Student: The target is a DUF1292 domain-containing protein from Veillonellaceae.

Target sequence: MDMKDEPIIVGIESPDGTVKDYVQDEVIPFAGKQFAVLVSIPETEDDEEEPEILLSRIDIDDKGEEEYVPPTDEEYDAVAAIYNEM

Starting binder: KKVRIFAGGKDADEVIDEIKERIKGKKLSADEVVDIVRDVAKKHDGDDGVQVVVDDDDDDDDDVEVEIYRFRVKKKR

Predicted structure:
């Protein structure tokens, strides 16, 4: 039996229309909301590029579906500080 | 000077479209772009789901570049 969940992938569309995928790593509760730590997915096994880390707030709509939205400046700073101390 | 706009959620497409319409063909300062973004966001179910970040690097005064990024959820199965 495989109890492992499939990873959640969040795409961020750049101004040129390309989409970069990030995997959800951690979920950090703050101020009554939940925030996802998004880690960029490397293109190769030996990619020397350091991963990008982004924060997203997870909102739940009326149907219980998750929406990923950018945090405010205040939320970002607070959650980033929490993440860095983990 | 660069203004980065991040939009997500169910209204993101409408918000992005309106921001683009308001800035198109105009010479705007970074402050004016920020005001437009926040006005549009407030019009669409309040301020949630839109963040604007101003990078104050080189060339502070003249060239304002606007970059719009869109958050999307992809659940891989």
């Amino acid at each position: 039996m495989d109890m492992k969940d499939e990873p959640i992938i969040v795409g961020i569309e750049s101004p040129d229309g390309t989409v970069k995928d990030y995997v959800q790593d951690e979920v950090i509760p703050f101020a009554g909301k939940q925030f996802a730590v998004l880690v960029s997915i490397p293109e190769t096994e030996d990619d020397e590029e350091e991963p990008e880390i982004l924060l997203s707030r997870i909102d739940i709509d009326d149907k219980g579906e998750e929406e990923y939205v950018p945090p405010t400046d205040e939320e970002y700073d607070a959650v980033a500080a929490i993440y860095n101390e983990m | 000077k660069k203004v980065r706009i991040f939009a997500g959620g169910k209204d993101a497409d409408e918000v992005i479209d309106e921001i683009k319409e308001r800035i198109k063909g105009k010479k705007l300062s970074a402050d004016e772009v920020v005001d437009i973004v926040r006005d549009v966001a407030k019009k669409h179910d309040g301020d949630d789901g839109v963040q604007v970040v101003v990078d104050d690097d080189d060339d502070d005064d003249d060239d304002v570049e606007v970059e719009i990024y869109r958050f999307r959820v992809k659940k891989k199965r």

Tutor: Every structure and outcome here comes from computation rather than measurement.

Student: What does Q51D do in the first trial?

Tutor: Predicted affinity is about the same, so the start remains the parent sequence. Q51, on the binder's second strand, rests against target P70 and hydrogen-bonds to target D73. Aspartate keeps the proline contact but puts a negative charge beside D73, apparently at little cost.

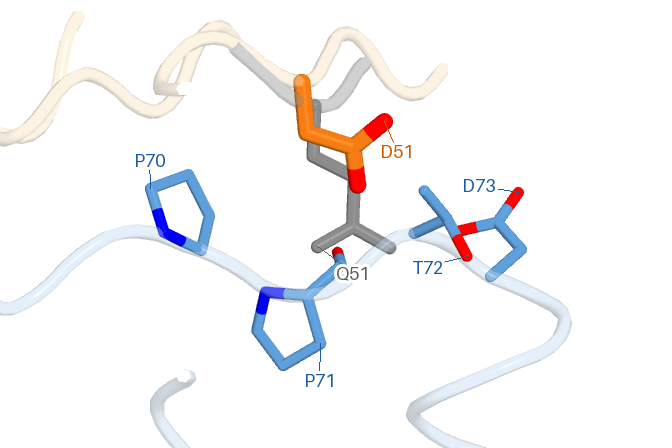
Q51D near target P70, P71, T72 and D73, with the old side chain gray, the new one orange and target residues blue. The close-ups each come from a single predicted structure, whose polar contacts are dashed; the text counts only contacts that most of the models share.

Student: What about K10N with R70G?

Tutor: Predicted affinity hardly moves, and neither is kept. Binder loop residue 10 trades a salt bridge with target D61 for a hydrogen bond to target E67. On the binder's third strand, position 70 pairs with target E13 through the backbone, which glycine can also do.

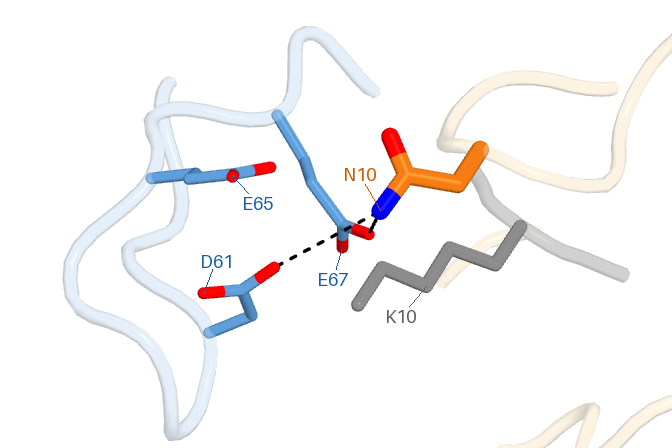
K10N near target D61, E65 and E67.

Student: And F71I with V73K?

Tutor: Predicted affinity is similar again, so the parent sequence stays. On the third strand, isoleucine retains contact with target I12, Y68 and P70 but gives up S56 and V69. In the following loop, binder K73 gains a salt bridge to target E66. These effects may cancel, or both may be small.

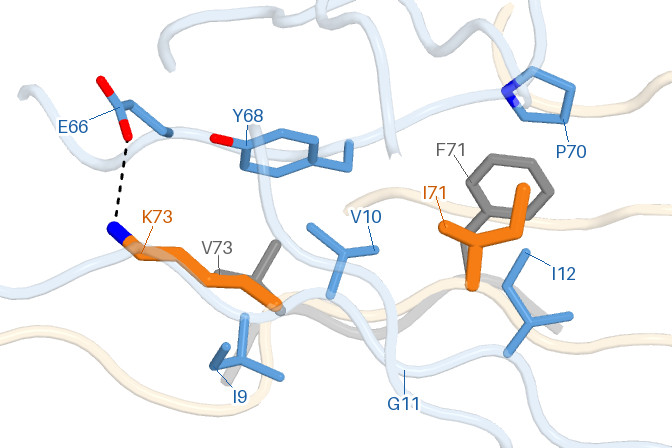
F71I and V73K near target I12, E66, Y68 and P70.

Student: How do G9R, R72K and V73I fare?

Tutor: They leave predicted affinity essentially unchanged and are dropped. Binder R9 forms a salt bridge with target E67 but approaches the target's positive R57. The other two loop mutations are conservative: K72 still bonds with target G11 and E13, and I73 still touches target Y68.

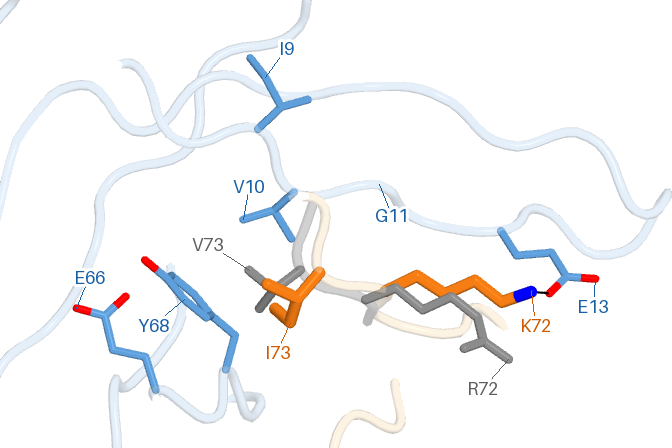
R72K and V73I near target G11, E13 and Y68.

Student: What happens with G49K?

Tutor: Predicted affinity is higher, and this becomes the parent sequence. The loop glycine only grazes target V69 and P70, whereas lysine lies against V69 and forms a salt bridge with target E67. Its hydrocarbon stem and positive tip probably suit this pairing of a nonpolar residue and an acid.

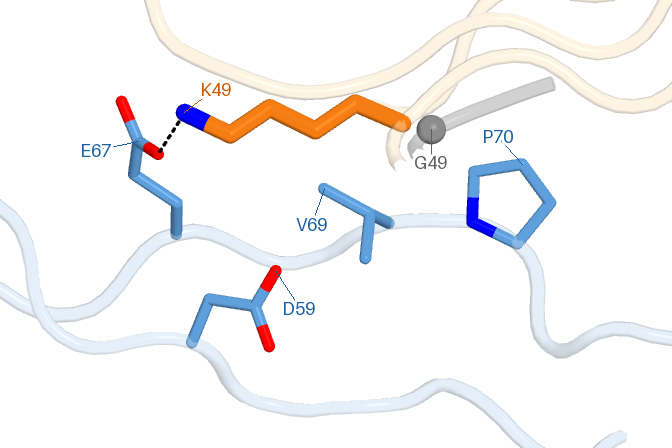
G49K near target D59, E67, V69 and P70.

Student: The next trial combines Q51N, R70K and F71I.

Tutor: The trio gives higher predicted affinity and is carried forward. Binder N51 hydrogen-bonds to target D73 and the backbone of P71. K70 preserves the backbone pairing and salt bridge with target E13, while I71 touches target Y68 in place of S56. The shorter amide's hydrogen bonds may help, but no mutation is isolated here.

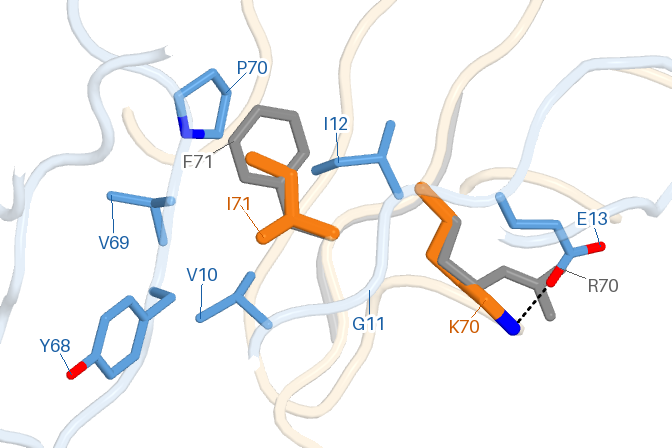
F71I and R70K near target I12, E13, Y68, V69 and P70.

Student: What about K49V, N51D and K70R?

Tutor: Predicted affinity is lower, so none is kept. Valine loses the salt bridge to target E67, and aspartate replaces a hydrogen bond to target D73 with a like charge. Arginine maintains the contacts with target E13. Since aspartate at 51 is tolerated in the first trial, losing K49 is a plausible cause, though losing N51 may matter too.

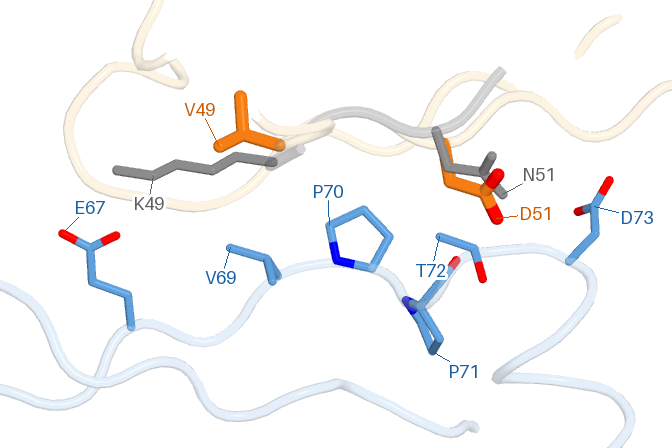
N51D and K49V near target E67, V69, P70 and D73.

Student: And F6W with G46A?

Tutor: This pair has higher predicted affinity and joins the parent sequence. On the binder's first strand, phenylalanine touches target P70, while the larger tryptophan also reaches I12 and L54. Binder position 46 makes no lasting target contact either way, so broader hydrophobic packing is the likelier explanation, although the two are not tested separately.

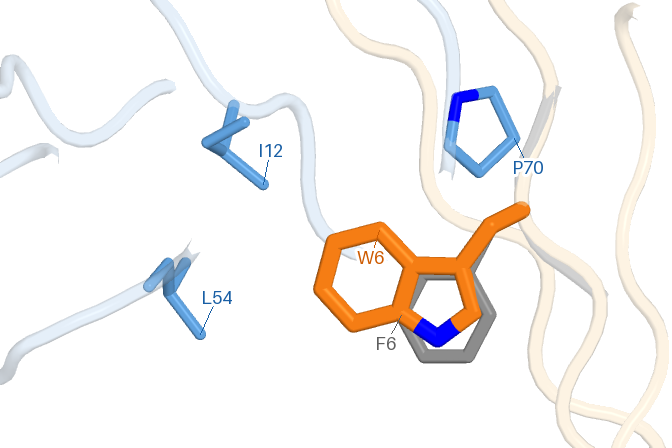
F6W near target I12, L54 and P70.

Student: What do K24E, S29T and K76H do?

Tutor: Predicted affinity stays about level, and the parent sequence stands. Binder loop positions 24 and 29 do not consistently engage the target. Histidine at 76 settles against target E6, which lysine only brushes, while binder K75 loses a backbone hydrogen bond to target I9.

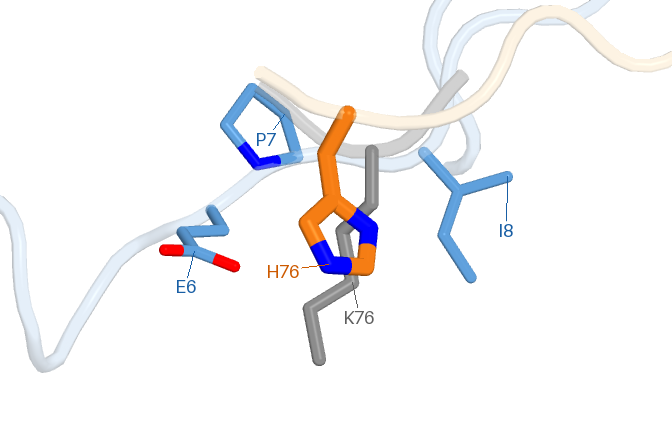
K76H near target E6, P7 and I8.

Student: Suppose S29T and K76H come with I71F and V73K.

Tutor: Then predicted affinity is higher, and all four are kept. The restored phenylalanine adds target S56 to its contacts with I12, Y68, V69 and P70. The other three mutated residues make little or no contact. Nearby, binder R72 gains a salt bridge to target E13, but W6 loses target I12. With such mixed shifts, the contacts offer no clear explanation.

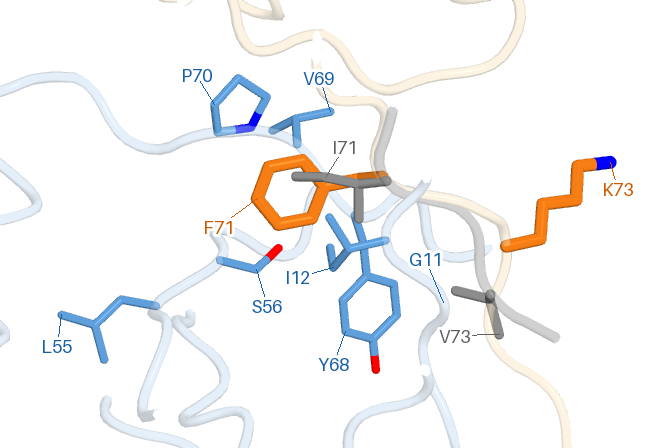
I71F and V73K near target I12, S56, Y68, V69 and P70.

Student: What about K74Y alone?

Tutor: It gives lower predicted affinity and is discarded. Binder K74 lies against target I8 and Y68 and forms a salt bridge with E66. Tyrosine instead pairs with the backbone of target I9, and binder K75 loses that bond. Both the missing charge and the shifted loop may contribute.

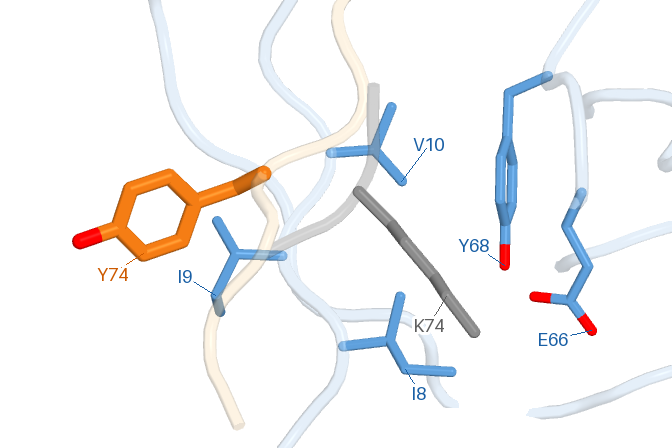
K74Y near target I8, I9, E66 and Y68.

Student: And K10R, K74T and R77E?

Tutor: Predicted affinity is lower than for the parent sequence, which stays. Binder R10 sits near the target's positive K63. T74 hydrogen-bonds to target I9 but lacks the salt bridge to E66, and E77 loses the backbone bond to target P7. Removing positive charge from this tail plausibly hurts against an acidic target.

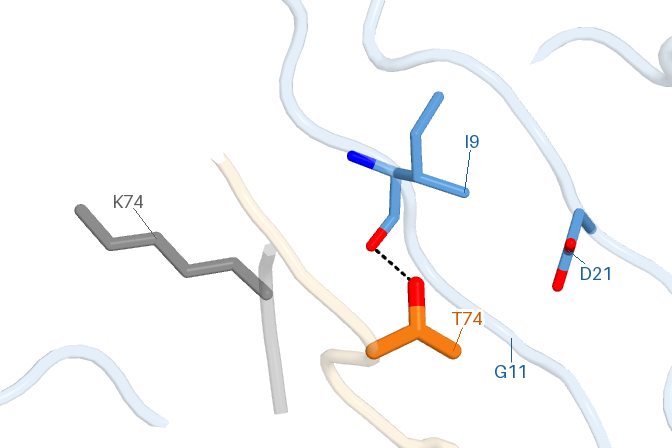
K74T near target I9, G11 and D21, with the old binder laid onto the new pose.

Student: What does R77W do by itself?

Tutor: Predicted affinity is lower, so arginine stays. Tryptophan loses the backbone hydrogen bond to target P7 and only skims E6. That bond needs no particular side chain, so arginine may help indirectly, its charge holding the tail near the target's acidic N-terminal stretch.

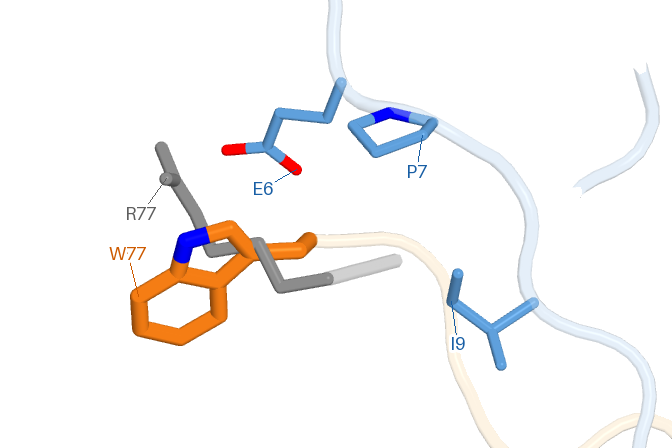
R77W near target E6, P7 and I9.

Student: How about W6F, K10D, Y69F and K75A?

Tutor: Predicted affinity is far lower, and all are dropped. Both phenylalanines keep their predecessors' packing partners. However, binder D10 puts a negative charge beside target E67, and A75 loses the salt bridge to target D21 and the backbone bond to I9. The charge changes look most suspect, though the aromatic mutations cannot be excluded.

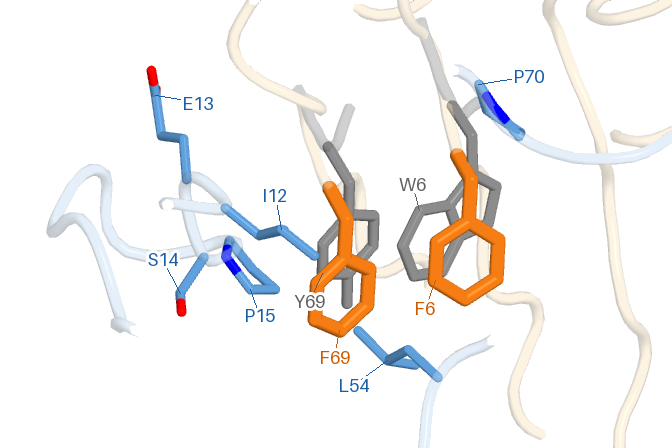
Y69F and W6F near target I12, S14, P15, L54 and P70.

Student: What happens with E67I and Y69N on the binder's third strand?

Tutor: They give much lower predicted affinity, leaving the parent sequence in place. Isoleucine still touches target P15. Binder Y69 spans target I12, S14 and P15, whereas asparagine retains only I12 and adds a hydrogen bond to the E13 backbone. That bond probably cannot replace the ring's broad contact, though E67I may contribute.

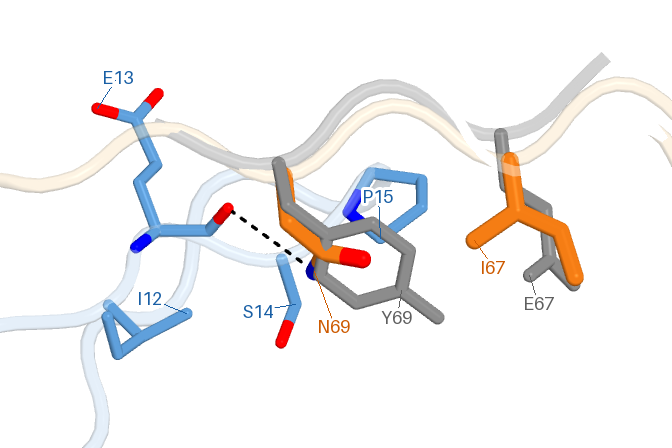
Y69N and E67I near target I12, E13, S14 and P15.

Student: And G9A, D48L, E67D and Y69W?

Tutor: Predicted affinity is far lower, and none is adopted. In the parent sequence, binder G9 grazes target residues 67 to 69, D48 makes a backbone hydrogen bond to target R57, and binder E67 and Y69 both touch target P15. The variant cannot be placed reliably on the target, so its contacts cannot explain the loss.

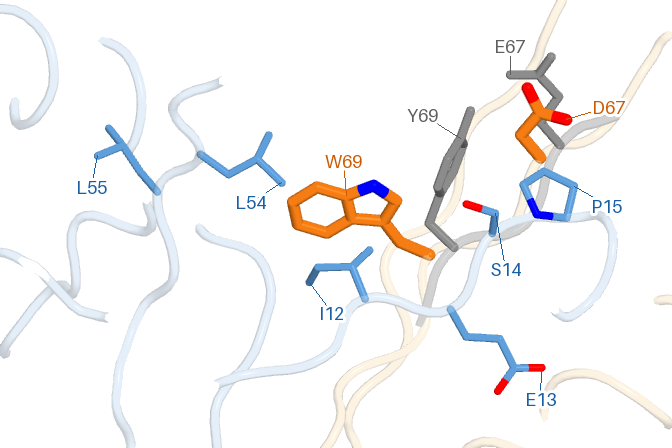
Y69W and E67D near target I12, S14, P15 and L54, with the variant laid onto the earlier design's pose.

Student: Which design is best overall?

Tutor: The one from the tenth trial, with a confidently modelled interface and far higher predicted affinity than the start. It carries F6W, S29T, G46A, G49K, Q51N, R70K, V73K and K76H.

Final binder: KKVRIWAGGKDADEVIDEIKERIKGKKLTADEVVDIVRDVAKKHDADDKVNVVVDDDDDDDDDVEVEIYKFRKKKHR

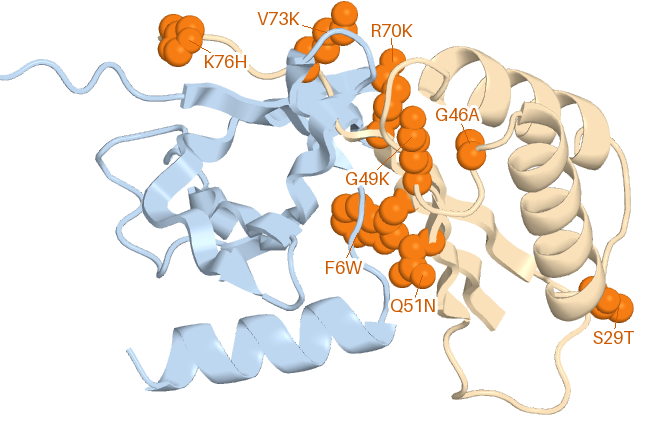
The whole final complex, with the target pale blue, the binder pale orange and side chains that differ from the start as orange spheres.

Student: So what does this target want from a binder?

Tutor: The predictions favor backbone pairing along the target's stretch from P7 to E13, supported by aromatic packing. Binder W6 covers target L54 and P70, Y69 covers target I12, S14 and P15, and F71 sits between target I12 and P70, where isoleucine also serves. Binder N51 offers a neutral amide to target D73.

Around these, they favor long positive side chains facing target acids: binder K49 with target E67, the only gain traced to a single mutation, then K70 and R72 with E13, K74 with E66, and K75 with D21. Positive charge does not help everywhere, as the trial containing G9R suggests. The predictions argue against replacing binder K74 or R77 and, less directly, against removing the charge at 49 or 75, placing an acid at 10, or exchanging the ring at 69 for a small polar group.